A methionine, its flexible, greasy side chain projecting from a helix, marks the binding site on this bacterial STAS domain-containing protein. Around it lie phenylalanines and a scattering of charged and polar residues. The binder is a helical miniprotein of 84 residues. All structures and binding outcomes here are computed predictions, not measurements.

Target sequence: MEIKVYAENGRVPVTVMHVDGNIDSSTYQAFQSRAEELIEGGARYMLVDLTHTKFISSAGFRTLNVLFNKLRSLNPEANLSEEDIKKGISKGTYKSPHLKLLNLSDDVRGTFEMSGFDMFIETFKDMQTAIASF

Starting binder: NLEGLEILSDEQVEEILDFLEENEPTLSLDEFFDIYFDMLFRSGFPRNPEKRSPRQRRIIERQRQINVDYVFSPASLAEAEEEQ

Folding the sequences together gives this model.
């Protein structure tokens, strides 16, 4: 698994992580460590490009939860309590403004949706649309 | 084939569900989520929602609700504050 990182400029600066390979039990720690390094370096809006990722394990999806909460803690959403966010997730009206995914394969999308991560993490099939969504 | 992971039979899924129901008072939300999510990942349920049985739909709906609670659990929030 290799990760290429670059910046795109939308309404905010977006850090893109292009993952080439699977995020599985042997690679999820490297994925998480790289993302945390970027956050420590100042990244606040992150797009994970999964165009060349065929498989994500349960551990890989847990990493998305860690990143969601870390980015949320560093960029508090004004006037939103945890209760407001939970209610929005349940109603489908809340999505993370900080963490989004691009180009999920059919297999990855199926597991992502069955797990419930789609309830608060947006996915996109187009880079420009994804960047504009931040 | 999901990286050599063995797909669970219907009987094995039922055994895991029985374990979760029997042990719910003693499991943390994090442990409950881990077991439930890993079971779902290995269950071989159809990706197409229209092809799922009523039982499969109920299991998936339960996982989706558990995930909402898990995301904001004290354990999840603490993990996000740790450096790894």
């Amino acid at each position: 698994m290799e990760i290429k990182v670059y910046a795109e400029n939308g309404r905010v600066p977006v850090t893109v992580m292009h993952v080439d390979g699977n995020i599985d039990s042997s690679t999820y720690q490297a994925f998480q460590s790289r993302a945390e390094e970027l956050i420590e370096g100042g990244a606040r809006y992150m797009l994970v490009d999964l165009t060349h990722t065929k498989f994500i394990s349960s551990a890989g999806f847990r990493t998305l939860n860690v990143l969601f909460n870390k980015l949320r803690s560093l960029n508090p959403e004004a006037n939103l309590s945890e209760e407001d966010i939970k209610k929005g997730i349940s109603k489908g009206t809340y999505k993370s403004p900080h963490l989004k995914l691009l180009n999920l394969s059919d297999d990855v999308r199926g597991t992502f949706e069955m797990s419930g991560f789609d309830m608060f993490i947006e996915t996109f099939k187009d880079m420009q649309t994804a960047i504009a969504s931040f | 084939n999901l990286e050599g992971l063995e797909i669970l039979s219907d009987e094995q899924v039922e055994e895991i569900l029985d374990f979760l129901e029997e042990n719910e008072p003693t499991l943390s939300l994090d442990e409950f989520f881990d077991i439930y999510f890993d079971m779902l990942f290995r269950s071989g349920f159809p990706r197409n929602p229209e092809k799922r049985s009523p039982r499969q739909r109920r299991i998936i709906e339960r996982q989706r609700q558990i995930n909402v609670d898990y995301v904001f659990s004290p354990a999840s929030l603490a993990e996000a504050e740790e450096e790894q």

The starting binder meets the target mainly through its second, third and fourth helices. Each trial is compared with the reference, the best design up to that point. Residues belong to the binder unless assigned to the target.

## Trial 1: Position 71

Val71Thr makes the modelled interaction much weaker. In the third helix, valine rests against target Phe68 and Phe120, whereas the variant cannot be placed reliably. Threonine has nearly the same shape but trades a methyl for a hydroxyl, which probably suits these nonpolar rings poorly.

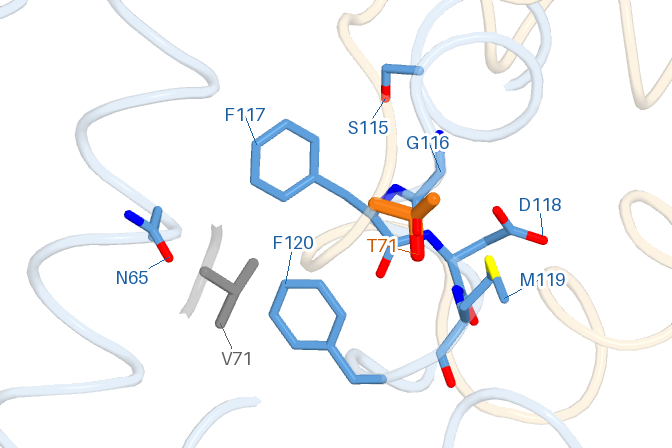
Val71Thr overlaid on the reference pose near target Asn65, Phe117 and Phe120, with the old side chain gray, the new one orange and target residues blue. Throughout, dashed lines are the polar contacts of just the one model drawn; the text counts only contacts that most of the models share.

## Trial 2: Position 37

Phe37Ile is expected to enhance affinity. The phenylalanine, in the second helix, touches target Ser58, Phe61, Ser115 and Phe117; isoleucine keeps only Ser58. Lost contacts do not explain a gain, though a smaller hydrophobic side chain may let the helix settle more comfortably. This variant becomes the reference.

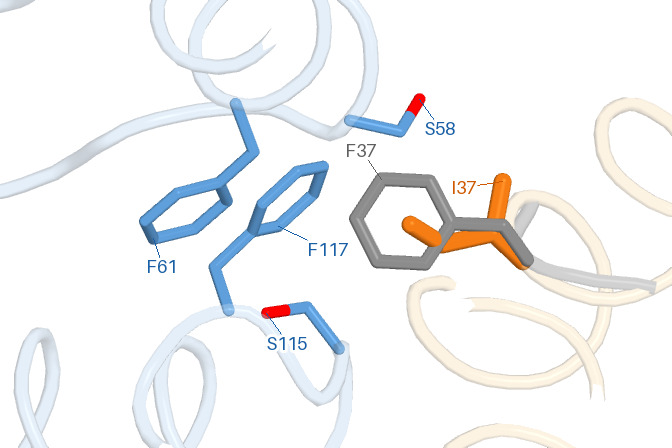
Phe37Ile with target Ser58, Phe61, Ser115 and Phe117.

## Trial 3: Positions 2 and 72

With Leu2Gln and Phe72Trp, computed binding falls sharply. Phe72, in the third helix, nestles among target Phe68, Arg72, Glu82, Ile85, Lys86 and Ile89. Tryptophan loses Phe68 and Glu82, while Gln2 reaches target Phe55. The larger ring may fit badly, but the two effects cannot be separated.

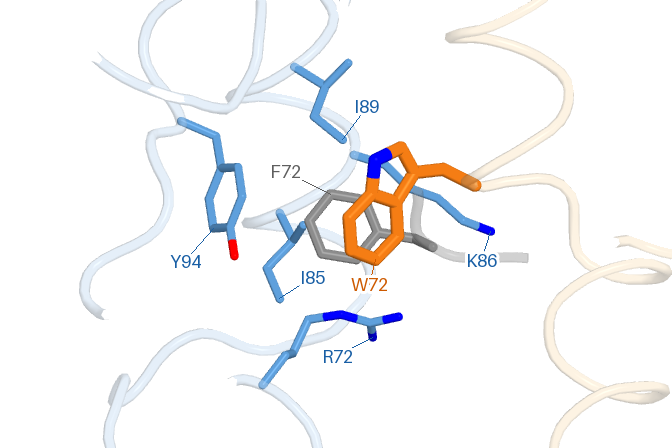
Phe72Trp, with the old binder overlaid, near target Arg72, Ile85, Lys86 and Ile89.

## Trial 4: Positions 2, 72 and 84

Leu2Asp, Phe72Lys and Gln84His leave the design far less likely to bind, by the model, which finds no dependable arrangement. Leu2 and Gln84 had little or no contact. Suspicion therefore falls on Lys72, which would replace a well-surrounded ring with a positive charge near target Arg72 and Lys86.

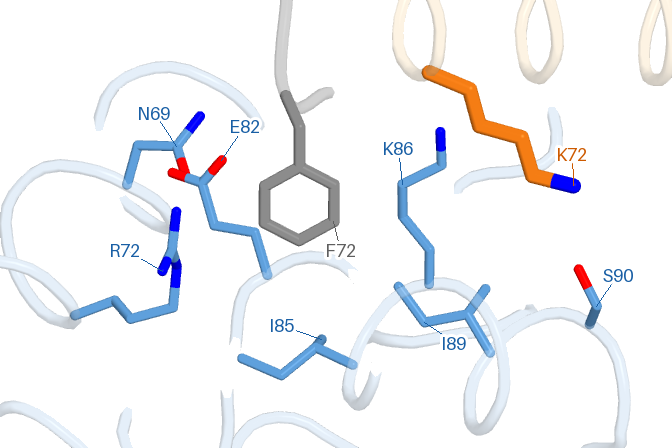
Phe72Lys overlaid on the reference pose near target Arg72, Glu82, Ile85 and Lys86.

## Trial 5: Positions 40 and 43

Leu40Met with Ser43Ala is expected to reduce affinity greatly. Leu40, in the second helix, lies against target Met114; methionine keeps that contact and adds target Thr111 and Ser115. Position 43 loses a glancing touch on Met114, and Asn67 leaves target Phe117. These modest changes do not explain so large a drop.

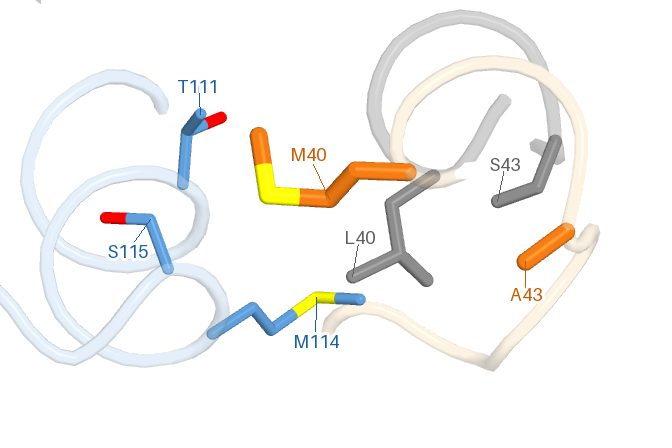
Leu40Met and Ser43Ala with target Thr111, Met114 and Ser115.

## Trial 6: Position 72

Phe72Val alone weakens the modelled interaction greatly. Valine retains only target Phe68 and Lys86 from the ring's many neighbors, and Ser76 loses its hydrogen bond to target Asn65. Being hydrophobic is evidently not enough here. Together with the tryptophan and lysine variants, this suggests a pocket matched to phenylalanine's size and shape.

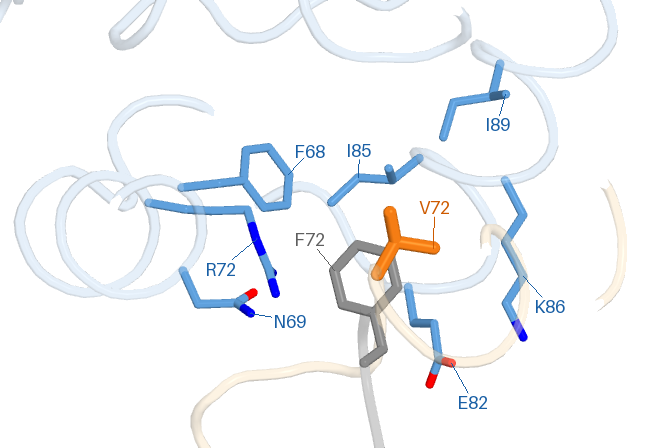
Phe72Val with target Phe68, Arg72, Ile85, Lys86 and Ile89.

## Trial 7: Position 33

Phe33Tyr sends computed binding steeply down. Phe33, in the second helix, lies against target Arg62 and Phe117, but tyrosine holds no lasting contact, and Ile37 and Leu40 also lose their partners. The added hydroxyl may be hard to accommodate, displacing this stretch of helix.

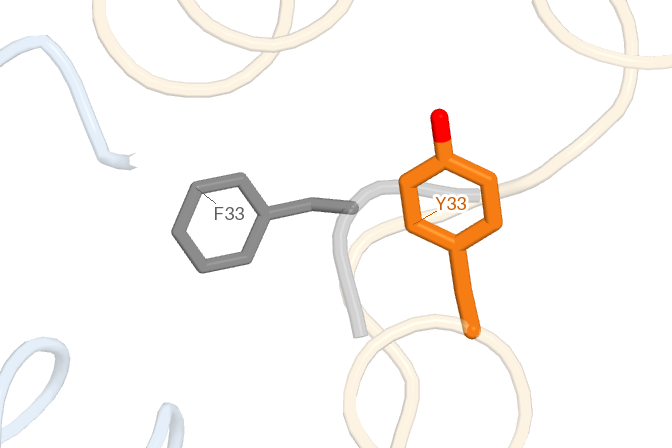
Phe33Tyr, with the old binder overlaid and no target residue near enough to draw.

## Trial 8: Positions 3 and 24

After Glu3Ser and Glu24Val, the design is more likely to bind, by the model. Neither loop position contacts the target consistently, before or after, although Arg47 gains a hydrogen bond to the backbone of target Asp106. Removing negative charge from this acidic binder may help indirectly, but the cause is unclear. Both substitutions enter the reference.

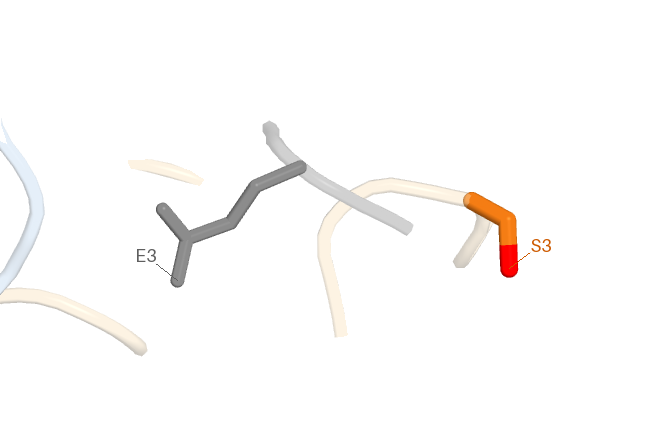
Glu3Ser, with the old binder overlaid and no target residue within drawing range.

## Trial 9: Position 29

The modelled interaction is much weaker with Leu29Tyr. Leucine, in the second helix, touches target Arg62 and Asn65. Tyrosine hydrogen-bonds to the Arg62 backbone and reaches target Val66, but Phe33 and Ile37 lose target Phe61, and Asp34 loses its hydrogen bond to target Ser58. The bulky ring seems to gain its own contacts at its neighbors' expense.

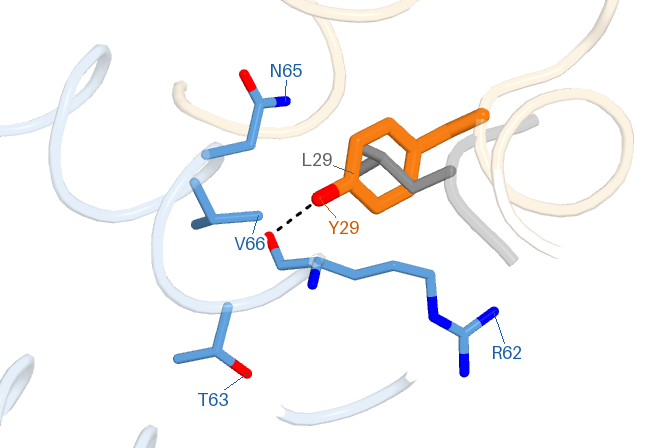
Leu29Tyr with target Arg62, Asn65 and Val66.

## Trial 10: Position 71

Val71Tyr is expected to cut affinity sharply. Tyrosine hydrogen-bonds to target Asn65 and touches target Phe117, but gives up valine's contacts with target Phe68 and Phe120. Asp34 and Phe45 lose contacts too. As with threonine, the result suggests that this spot prefers a compact, wholly nonpolar side chain.

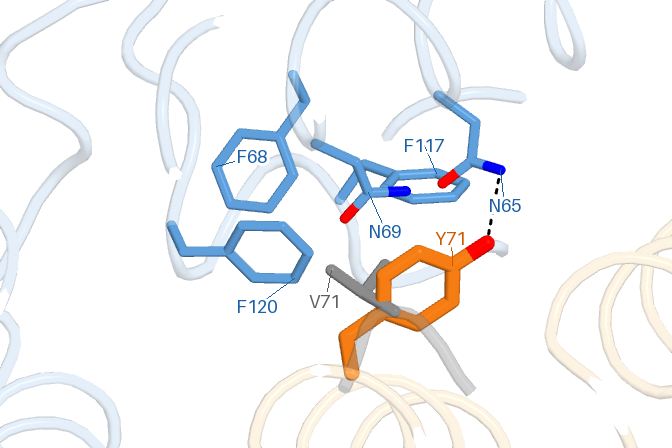
Val71Tyr with target Asn65, Phe68, Phe117 and Phe120.

## Trial 11: Positions 2, 71 and 84

Combining Leu2Trp, Val71Tyr and Gln84Tyr lowers computed binding markedly. Trp2 makes no regular contact, and position 84 lets go of target Glu36. Tyr71 now reaches target Phe120 and hydrogen-bonds to the target's Ser115 backbone, but still misses target Phe68. Its effect on its own in trial 10 could account for the loss.

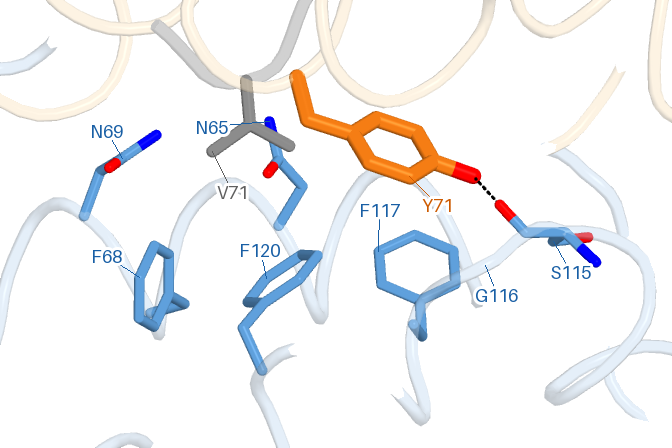
Val71Tyr with target Asn65, Phe68, Ser115, Phe117 and Phe120.

## Trial 12: Positions 64 and 76

Arg64Gln and Ser76His make binding much less likely in the model. In the third helix, glutamine preserves arginine's hydrogen bond to the target's Glu113 backbone but, being neutral, forfeits the salt bridge to target Asp118. In the fourth, histidine loses serine's hydrogen bonds to target Asn65 and Asn69. Either loss could matter.

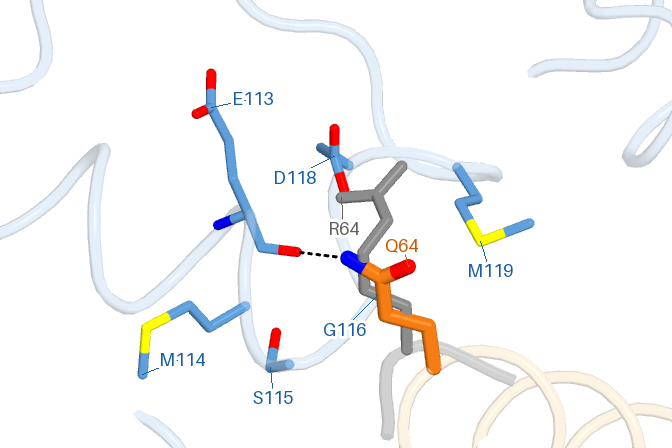
Arg64Gln with target Glu113, Gly116, Asp118 and Met119.

## Trial 13: Positions 41, 76 and 84

Phe41Lys, Ser76Gly and Gln84Ile together produce a far weaker modelled interaction. Lysine abandons the second-helix ring's contacts with target Phe55 and Thr111. Glycine has no hydroxyl to offer the target's asparagines, and Ile84 leaves target Glu36 to graze target Lys70 and Ser73. Lost packing and lost hydrogen bonds may share the blame.

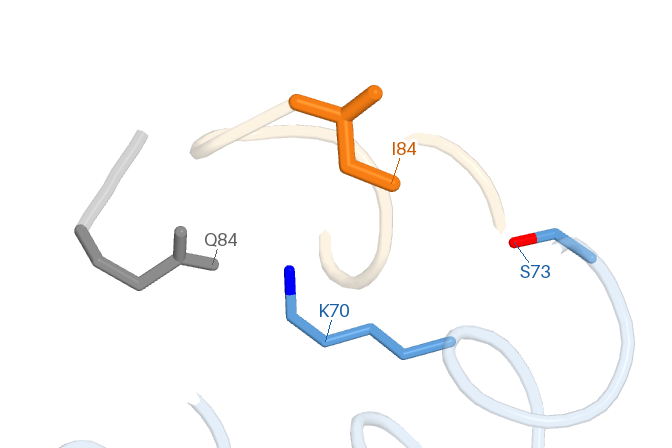
Gln84Ile, with the old binder overlaid, near target Lys70 and Ser73.

## Trial 14: Positions 67 and 79

Computed binding drops heavily with Asn67Asp and Glu79Lys. Asn67, in the third helix, hydrogen-bonds to the target's Ser115 backbone; Glu79, in the fourth, forms a salt bridge with target Arg62. Both links vanish and the binder shifts. Aspartate cannot donate a hydrogen bond as asparagine does, and lysine would repel arginine, so each is a plausible cause.

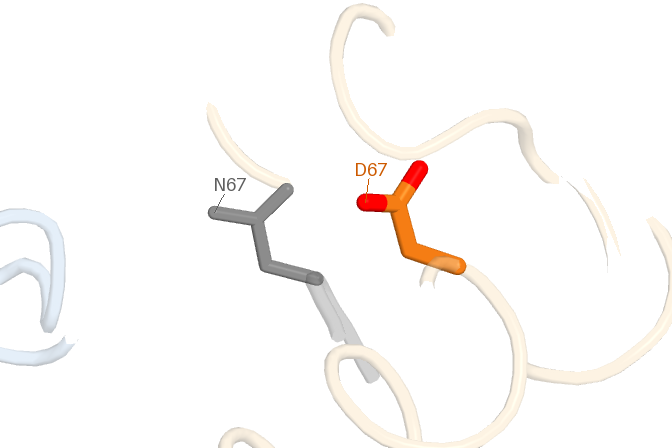
Asn67Asp, with the old binder overlaid and no target residue close enough to show.

## Trial 15: Positions 33 and 80

Phe33Leu with Ala80Phe brings a large reduction in expected affinity. Leucine keeps target Arg62 and Asn65 but loses target Phe61 and Phe117. Phe80, in the fourth helix, adds target Ser73 yet loses alanine's backbone hydrogen bond to target Lys70. Too little bulk at one position or too much at the other could be responsible.

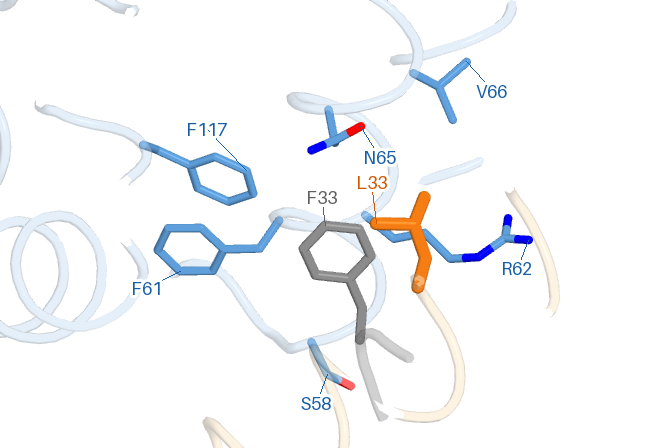
Phe33Leu with target Phe61, Arg62, Asn65 and Phe117.

## Trial 16: Positions 29, 30 and 83

With Leu29Gly, Asp30Lys and Glu83Ser, the modelled interaction gets stronger. Positions 29 and 30 now only brush target Arg62, surrendering leucine's packing and aspartate's salt bridge. Ser83, in the final loop, hydrogen-bonds to target Glu36 and Lys70, where glutamate had no stable partner. Those bonds may explain the gain, though no substitution is isolated. The reference takes on all three.

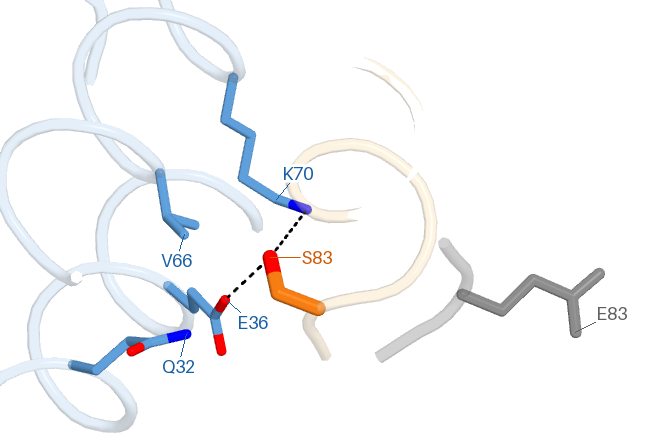
Glu83Ser, with the old binder overlaid, near target Gln32, Glu36 and Lys70.

## Trial 17: Positions 45 and 71

By the model, a design carrying Phe45Met and Val71Lys is far less likely to bind. In the reference, Phe45 reaches from a loop to target Met114 and Val71 meets target Phe68 and Phe120; the variant has no trustworthy placement. A charge against those rings is probably costly, in line with the other replacements of Val71, though Met45 may contribute.

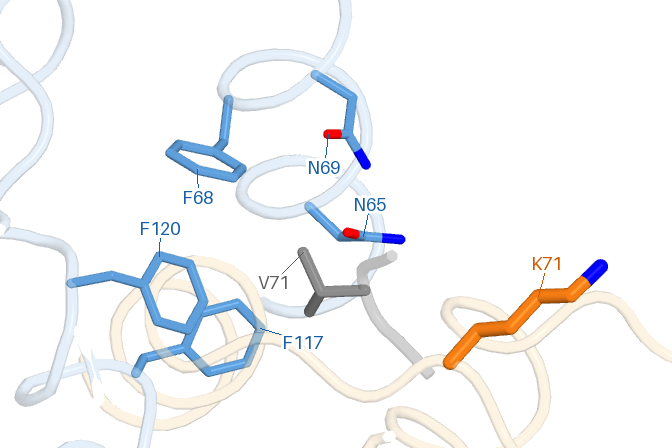
Val71Lys overlaid on the reference pose near target Asn65, Phe68 and Phe120.

## Trial 18: Position 30

Lys30Glu leaves computed binding essentially unchanged. Both side chains merely skim target Arg62, so charge at this peripheral position appears to matter little. The reference keeps lysine.

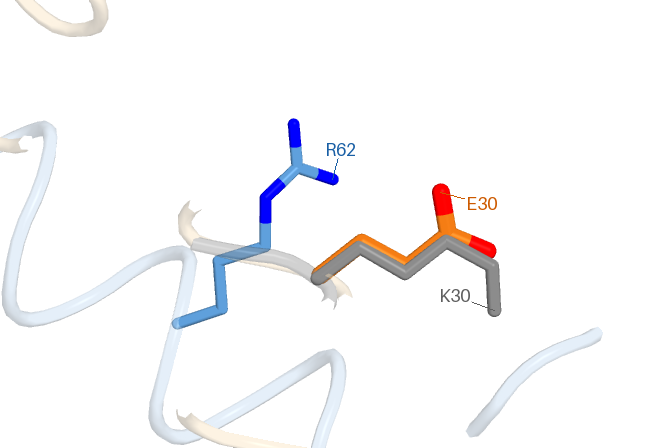
Lys30Glu with target Arg62.

## Trial 19: Positions 30, 41 and 52

Lys30Gly, Phe41His and Arg52Pro weaken the modelled interaction. Gly30 remains marginal, and Pro52 loses a faint contact with target Met114. Histidine hydrogen-bonds to target Thr111 but leaves target Phe55, while Phe45 and Val68 lose target Met114 and Met119, respectively. A polar ring may be a poor replacement for Phe41, though proline could also disturb its loop.

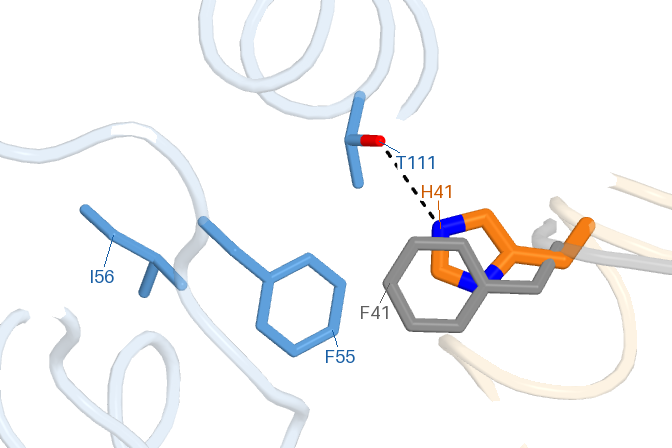
Phe41His with target Phe55, Ile56 and Thr111.

## What the target favors

The best design is the reference from trial 16, carrying Glu3Ser, Glu24Val, Leu29Gly, Asp30Lys, Phe37Ile and Glu83Ser. Its interface is modelled with confidence, and it is predicted to bind far better than the starting binder.

Final binder: NLSGLEILSDEQVEEILDFLEENVPTLSGKEFFDIYIDMLFRSGFPRNPEKRSPRQRRIIERQRQINVDYVFSPASLAEAEESQ

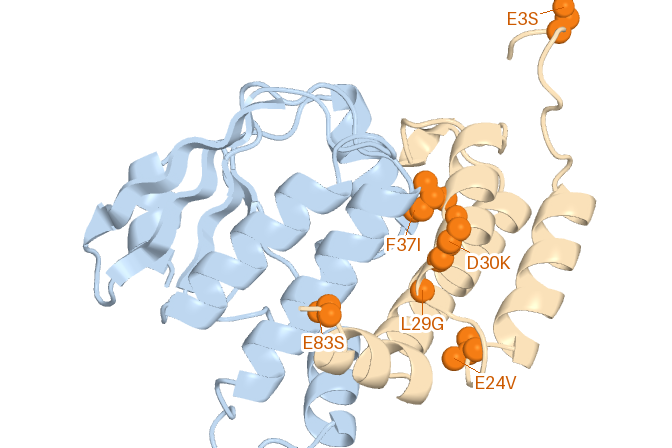
The final complex, with the target pale blue, the binder pale orange and the substituted side chains as orange spheres.

The predictions favor closely fitted nonpolar side chains at the heart of the interface. Single substitutions make the clearest case: compact Val71 against target Phe68 and Phe120, Phe72 in the pocket by target Ile85 and Ile89, Phe33 against target Arg62 and Phe117, and isoleucine over phenylalanine at position 37. Combined substitutions, less decisively, support keeping Leu40 and Phe45 on target Met114, and Phe41 on target Phe55.

Around this core, they favor specific polar partners, although these were changed only in combination: Arg64 for target Asp118, Asn67 for the target's Ser115 backbone, Ser76 for target Asn65 and Asn69, Glu79 for target Arg62, and Ser83 for target Glu36 and Lys70. Position 30 tolerates either charge.

The predictions discourage a hydroxyl or charge at positions 71 and 72, resizing or hydroxylating the rings at 33 and 72, and a bulky ring at 29. On this target, a new contact is seldom worth the loss of a good fit nearby.